Designing a minibinder against a bacterial blue-light sensor

An aspartate flanked by an arginine sits on a loop at one edge of this site, beside strands bearing hydrophobic side chains. The target is a BLUF domain (sensor of blue light using FAD) from Hyphomicrobiales, and the binder has 70 residues. Every structure is a model, and every verdict on binding is a prediction drawn from the modelled interface.

Target sequence: MIKQTCYVSLCQAGADGRVLSMFRDILTVSQRNNRANGLSGYLLFDRHYFAQVLEGDPRVVDATIARIKDDPRHRDIVLLGYRERRVRQFEGWAMGGAMIEAIHDREILLRRGLDSKGWQRKLDGEGLINLALDFAASRSTDI

Starting binder: MDEDDEDRETFRRPSSEERIEDLAEQIGDYADGDPDEAARRIRFHAEFGYSPDELREALARYLARRRAAQ

In silico complex, binder last:
């Protein structure tokens, strides 16, 4: 039994030119921690908001979410909810990630009826998981 | 419920109480004594479907806790 927990948060770093390096640093730290703790997941970022799904052992997932709430790089965490499964959906990614900027990225949003503005506010947790799976599938050859 | 409950993939959304408690905790943890930051956090959560009643209750809960800690 694994738990998938979904949340959105406000990016603390602002919109200056340091946003890309911050995103990569978050991915690197998350990948290291998730490998050590047996977690997998996916992180979406549009320079302003993060949207994330995290999956693994329920107790480890809950402890990790608590730690992320104390991380100054994530502000205003809004939980979208969770579900339990027997099988992981992000097994290949200790923490996958996508910056939503390119035309191809926006086409993925459009297939789900979303646009580049406000997409995170139109998602529930299941919608986030499905969107993250679309991004993961588009990037599986790059990881 | 029965032996098949473990196979359900039903997504559980946060309840109103869970939303209220989470926001009240965030105000206490990250905006304690800072009305401008508390207001900003409340406005942010309003964008994610928090009702006016939920926002007011979260603030009220924080304020009650703050008063009790004096």
């Amino acid at each position: 039994m694994i738990k998938q927990t979904c949340y959105v948060s406000l990016c603390q770093a602002g919109a200056d030119g340091r946003v890309l390096s911050m995103f990569r640093d978050i991915l690197t730290v998350s990948q290291r921690n998730n490998r050590a703790n047996g977690l997998s997941g996916y992180l979406l970022f549009d320079r302003h908001y993060f949207a994330q799904v995290l999956e693994g052992d329920p107790r480890v997932v809950d402890a990790t979410i608590a730690r992320i709430k104390d991380d100054p790089r994530h502000r205003d965490i809004v939980l979208l909810g969770y579900r339990e499964r027997r099988v992981r959906q992000f097994e290949g990614w200790a923490m996958g990630g996508a910056m939503i900027e390119a035309i191809h990225d926006r086409e993925i949003l459009l297939r789900r009826g979303l646009d580049s503005k406000g997409w995170q506010r139109k998602l529930d947790g299941e919608g986030l998981i499905n969107l993250a799976l679309d991004f993961a599938a588009s990037r599986s050859t790059d990881i | 419920m029965d032996e098949d409950d473990e196979d359900r993939e039903t997504f559980r959304r946060p309840s109103s109480e869970e939303r209220i408690e989470d926001l009240a905790e965030q105000i206490g943890d990250y905006a304690d004594g800072d009305p401008d930051e508390a207001a900003r956090r409340i406005r942010f959560h309003a964008e994610f479907g928090y009702s006016p009643d939920e926002l007011r209750e979260a603030l009220a809960r924080y304020l009650a806790r703050r008063r009790a800690a004096q």

Each variant changes the reference, meaning the best binder so far, and is compared with it. Changed residues always belong to the binder.

1. Problem: P14D replaces a loop proline resting on target L79, L80 and G81. Is it predicted to strengthen or weaken binding? Solution: Predicted to weaken it. D14 only grazes target L79 and Y82, although binder R13 gains a hydrogen bond to the target backbone. A charge probably suits this nonpolar strand surface poorly.

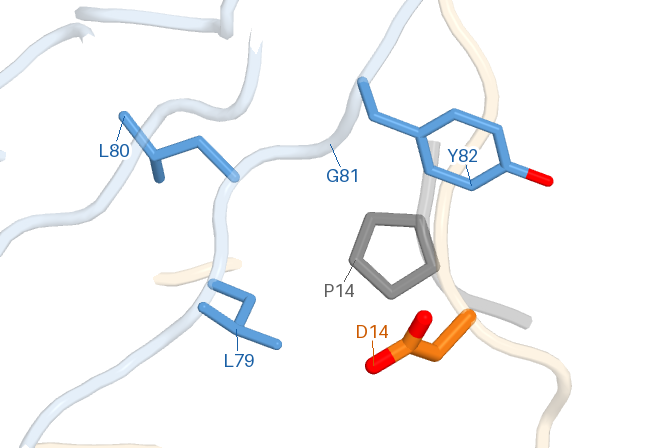
P14D beside target L79, L80, G81 and Y82, with the old side chain gray, the new one orange and target residues blue. The close-ups each come from a single predicted structure, whose polar contacts are dashed; the text goes by what most predictions agree on, which may be fewer bonds.

2. Problem: In R12Y/R40Q, loop residue R12 pairs backbones with target Y82, while R40 in helix 2 forms a salt bridge with target D76 near the like-charged R75. Might this variant be expected to bind more poorly? Solution: No; binding should be similar, so the reference stays. Y12 keeps the pairing and packing with Y82, suggesting that the backbone matters most here. Q40 sheds both attraction and repulsion, which may cancel.

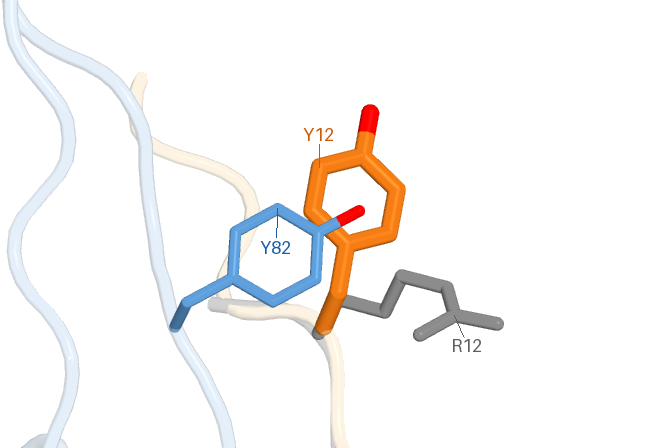
R12Y beside target Y82.

3. Problem: F11T shrinks a loop residue lying against target C6, G81 to R83, G125, E126 and I129. Does it clear the bar set by the reference? Solution: Yes, it is predicted to match it, but is not kept. T11 loses C6 and I129, yet hydrogen-bonds to the target's E126 backbone, perhaps in compensation.

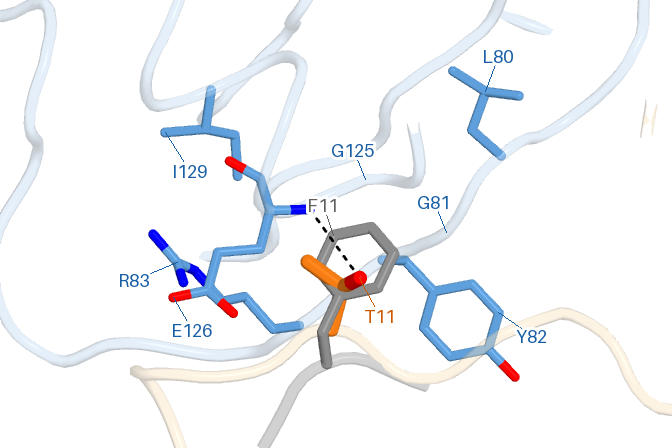
F11T among target L80 to R83, G125, E126 and I129.

4. Problem: R40H/F44D alters helix 2, where R40 pairs with target D76 and F44 covers target S9, L10, Y49, D76 and V78. Does it leave the target bound more firmly? Solution: No, less firmly, by prediction. H40 finds no lasting partner, D44 merely brushes L10, and the binder shifts, losing its pairing with target Y82. Replacing a ring with an acid beside D76 is a plausible cause, though the changes are not separated.

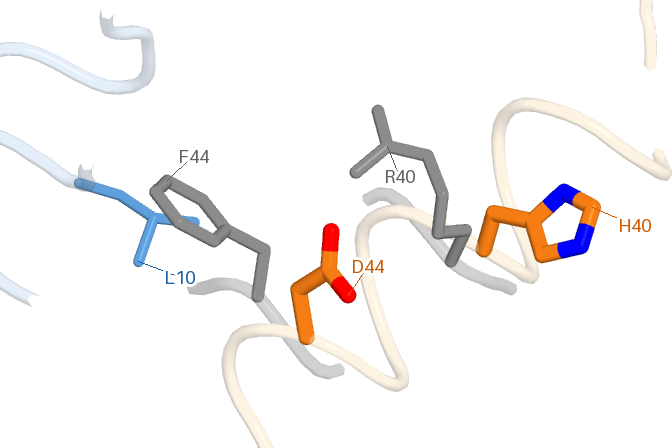
F44D and R40H with target L10, the old binder laid onto the new pose.

5. Problem: T10Y/R40Y replaces a loop threonine that skims target Y82 and R83, and the arginine paired with target D76. Should binding strengthen or weaken? Solution: It is predicted to weaken. The model cannot place this binder reliably, so contacts offer no explanation.

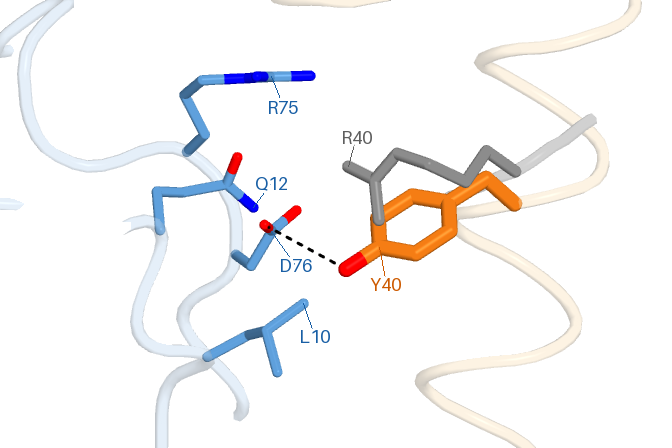
R40Y near target L10, Q12, R75 and D76.

6. Problem: F48Q removes a helix 2 ring nestled among target V8, Y49, V78, Q120 and R121. Might it be expected to bind more poorly? Solution: Yes, poorer binding is expected, and the binder's placement becomes uncertain. This lone change suggests that a flexible amide cannot replace a flat ring against the valines.

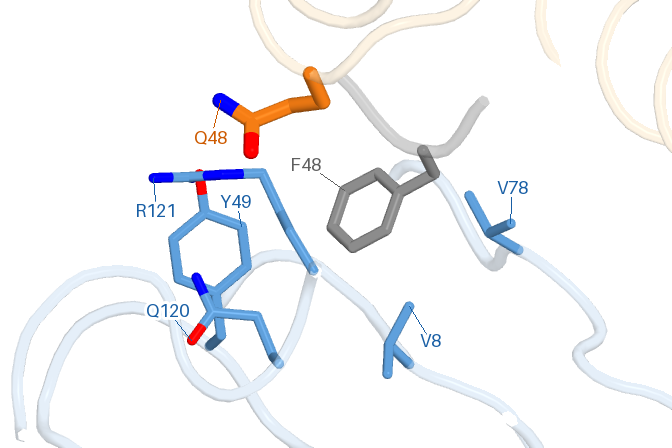
F48Q laid onto the earlier design's pose, with target V8, Y49, V78, Q120 and R121.

7. Problem: In Q26M/F44H, Q26 of helix 1 hydrogen-bonds to the target's I77 backbone, and F44 covers the patch around target L10, Y49 and V78. Is this variant at least as good as the reference? Solution: No, it is predicted to fall short. M26 trades its hydrogen bond for packing on target D76 and I77. H44 bonds to the D76 backbone and retains Y49, but leaves S9, L10 and V78. Either loss could be responsible.

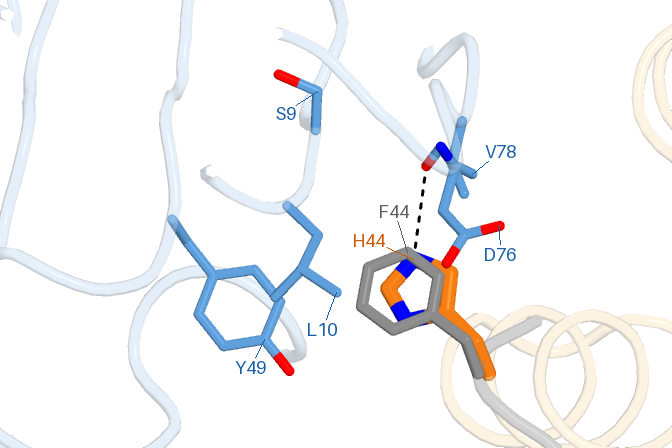
F44H with target S9, L10, Y49, D76 and V78.

8. Problem: F11W/P14Y enlarges loop residues that lie between target Y82 and I129, and along target L79 to G81, respectively. Is the target held more firmly? Solution: No, the predicted hold is weaker. No dependable arrangement emerges; crowding is possible, but neither change can be singled out.

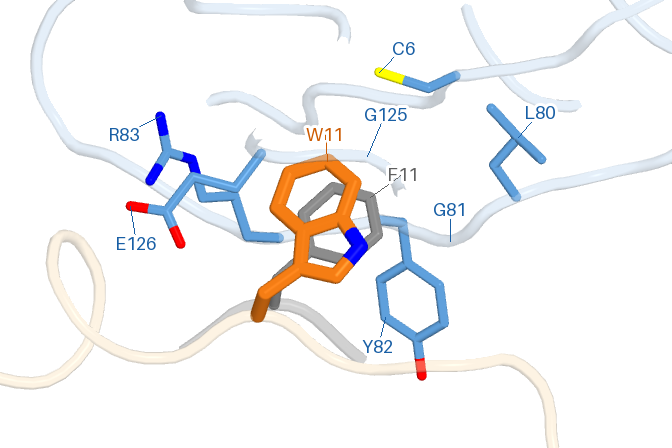
F11W with target C6, L80 to R83, G125 and E126.

9. Problem: E9G/H45F changes a loop glutamate that skirts target R83 to R85, and a helix 2 histidine resting on target D76 and V78. Is it predicted to strengthen or weaken binding? Solution: Predicted to strengthen it, and this becomes the reference. F45 also reaches target I77. G9 only brushes target E84, but binder D7 now forms a salt bridge with target R85. A more hydrophobic ring and a more flexible loop may both help.

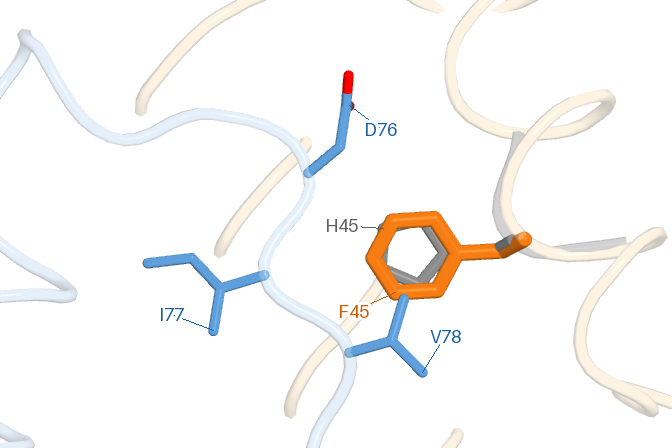
H45F against target D76, I77 and V78.

10. Problem: F11I/Y50D replaces the loop ring on target C6, L80 to R83 and G125, and a loop tyrosine just reaching target V78. Might binding suffer? Solution: Yes, much poorer binding is expected, with no trustworthy placement. Since threonine is tolerated at position 11, losing that ring seems insufficient as an explanation; isoleucine's fit or the new charge may be at fault.

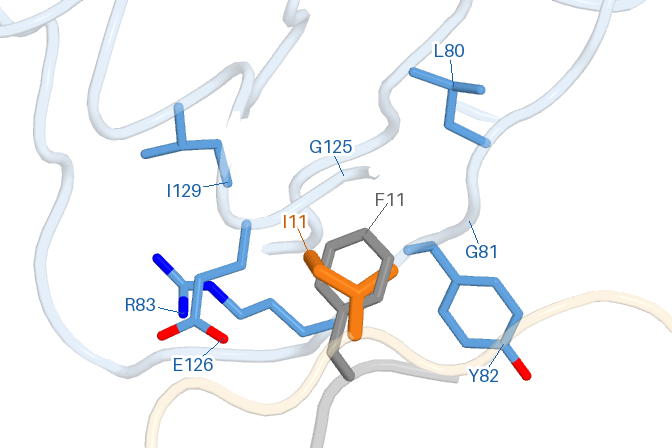
F11I with target L80 to R83, G125, E126 and I129.

11. Problem: F48H alters the ring touching target V8, V78, Q120 and R121. Does it clear the bar? Solution: Yes, it matches the reference in the prediction, without replacing it. H48 keeps the same partners. Set beside F48Q, this suggests that a flat ring matters more than strict hydrophobicity.

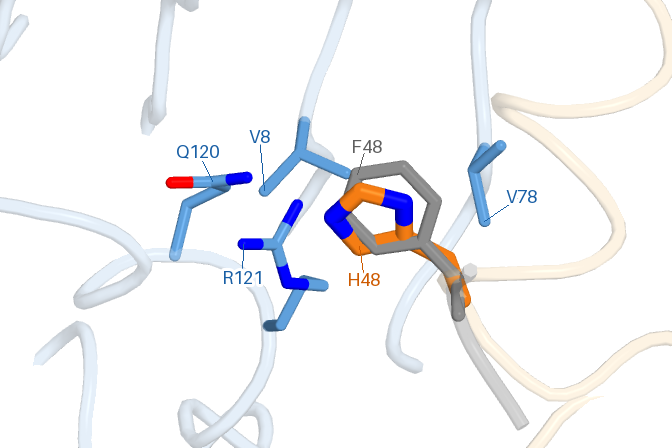
F48H among target V8, V78, Q120 and R121.

12. Problem: T10W/Q26Y replaces the threonine skimming target Y82 and R83, and the glutamine bonded to the target's I77 backbone. Is the target bound more firmly? Solution: No, far less firmly, the model predicts. W10 adds no real contact. Y26 bonds to target D76 instead, and binder R40 loses its salt bridge there. Bulk at 26 may disrupt this polar cluster, though W10 could contribute.

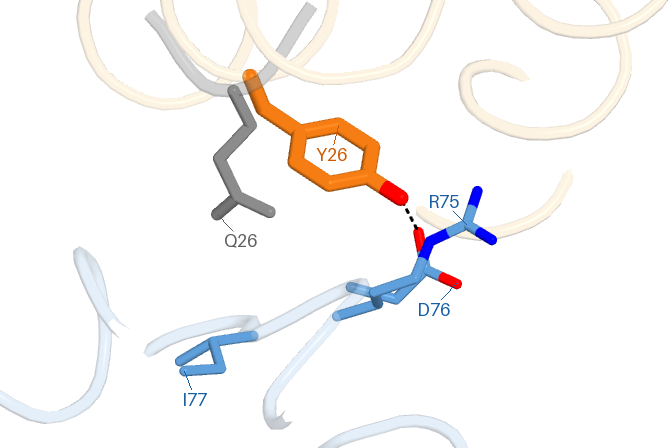
Q26Y near target R75, D76 and I77.

13. Problem: E6Q/R8H/R13W alters the opening loop, where E6 grazes target R86, R8 has no stable partner, and R13 forms a salt bridge with target D124. Should binding strengthen or weaken? Solution: It is predicted to weaken. Q6 brushes target R85, H8 rests against it, and W13 lies on target L80. The new packing apparently cannot repay the lost salt bridges, from R13 to D124 and from binder D7 to R85.

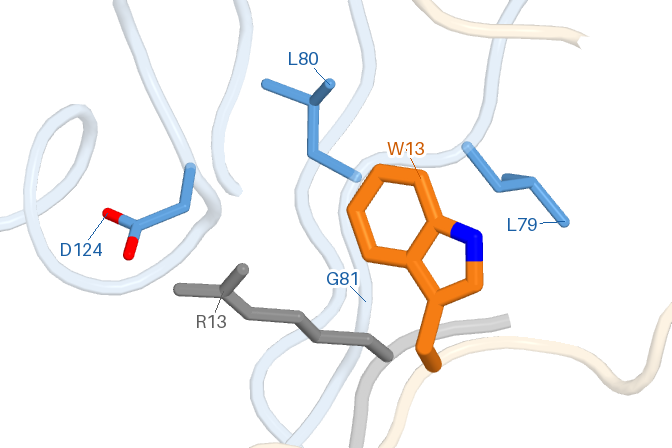
R13W with target L79, L80, G81 and D124.

14. Problem: In E18H/Y30N/F44Y, E18 of helix 1 has no lasting contact, Y30 bonds to the target's K69 backbone, and F44 covers target L10, Y49 and D76. Might this variant be expected to bind more poorly? Solution: No; it should bind better, and becomes the reference. H18 lightly touches target K69 and L79, and N30 target R75. Y44 keeps Y49 and D76, reaches target R121 and hydrogen-bonds to target Q120. Adding a hydroxyl while keeping the large ring plausibly helps, but the changes share the credit.

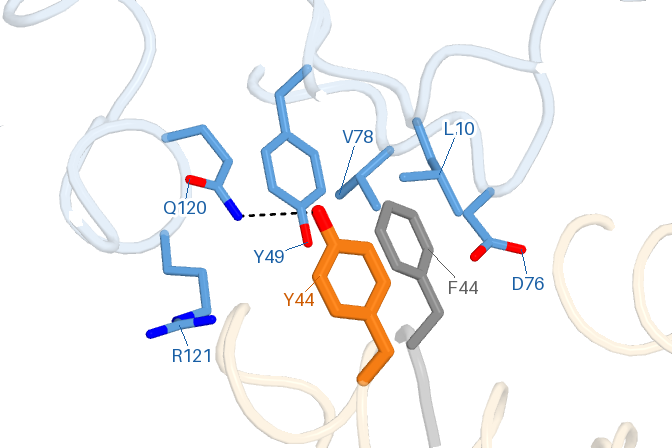
F44Y with target L10, Y49, D76, V78, Q120 and R121.

15. Problem: R41K changes a helix 2 arginine that pairs with target D76 but lies close to target R75. Does it at least equal the reference? Solution: Yes, and it is predicted to surpass it, so K41 is carried forward. Lysine keeps the salt bridge without approaching R75, probably easing repulsion.

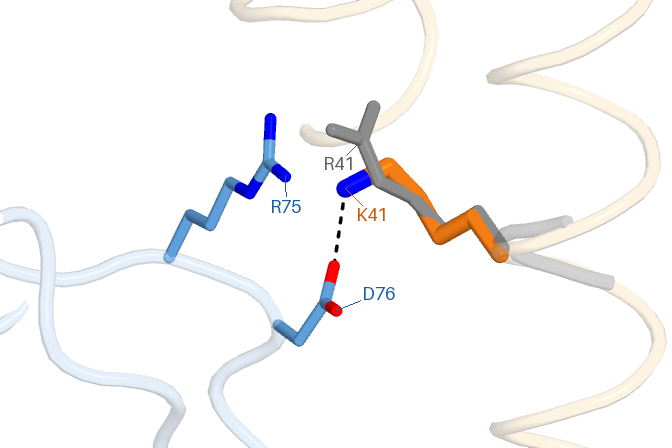
R41K beside target R75 and D76.

16. Problem: F48H/E57R changes the ring on target V8, V78, L80, Q120 and R121, and a helix 3 glutamate with no steady partner. Does it leave the target bound more firmly? Solution: No, predicted binding is far weaker, and the binder's position is unresolved. F48H alone is tolerated in variant 11, which casts suspicion on E57R, but the reference has since changed and contacts cannot settle the matter.

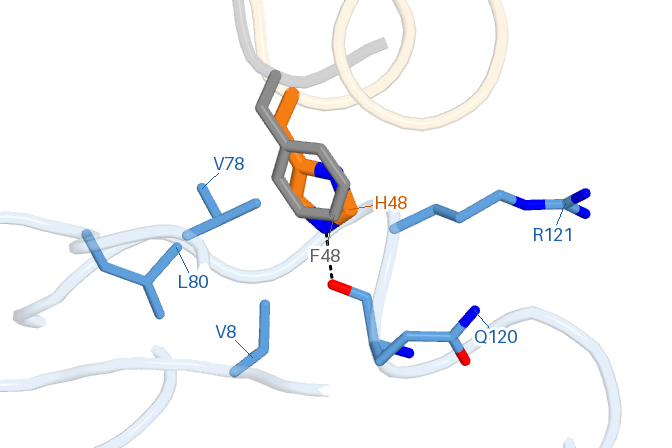
F48H with target V8, V78, L80, Q120 and R121.

17. Problem: In D7Q/K41R, loop residue D7 forms a salt bridge with target R85 and hydrogen bonds along R85 to V87, while K41 pairs with target D76. Is this variant predicted to strengthen or weaken binding? Solution: Predicted to weaken it. Q7 keeps no stable contact, and R41 again approaches target R75 while pairing with D76. Undoing variant 15 probably costs something, so the aspartate's share is uncertain.

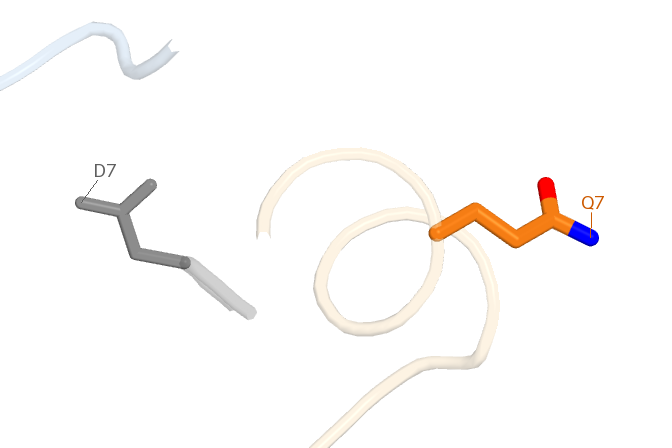
D7Q, with the old binder laid onto the new pose and no target residue close enough to draw.

The best design is variant 15, carrying E9G/E18H/Y30N/R41K/F44Y/H45F. Its interface is modelled with confidence, and it is predicted to bind far better than the starting binder.

Final binder: MDEDDEDRGTFRRPSSEHRIEDLAEQIGDNADGDPDEAARKIRYFAEFGYSPDELREALARYLARRRAAQ

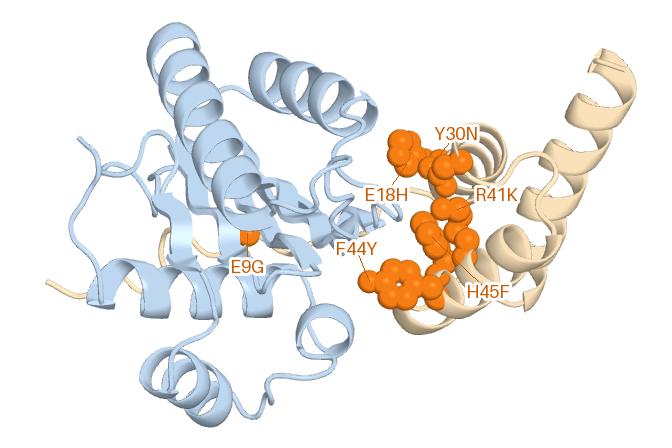
The final complex, with the target pale blue, the binder pale orange and side chains that differ from the start as orange spheres.

The predictions favor a row of rings on binder helix 2: Y44 reaching target Y49 and Q120, F45 over target V78, and F48 against target V8 and V78. They favor positive charge facing target D76, with lysine at 41 keeping clear of target R75. On helix 1, the best design retains Q26 for backbone hydrogen bonds and D22 opposite target K69. Its opening loop sets D7 against target R85, pairs residue 12 with the target's Y82 backbone, and accepts phenylalanine or, in the starting design, threonine at 11.

The predictions disfavor aspartate at 14 and glutamine at 48. With less certainty, because the changes come in combination, they also argue against aspartate or histidine at 44, large rings at 10 or 26, and giving up the opening loop's salt bridges.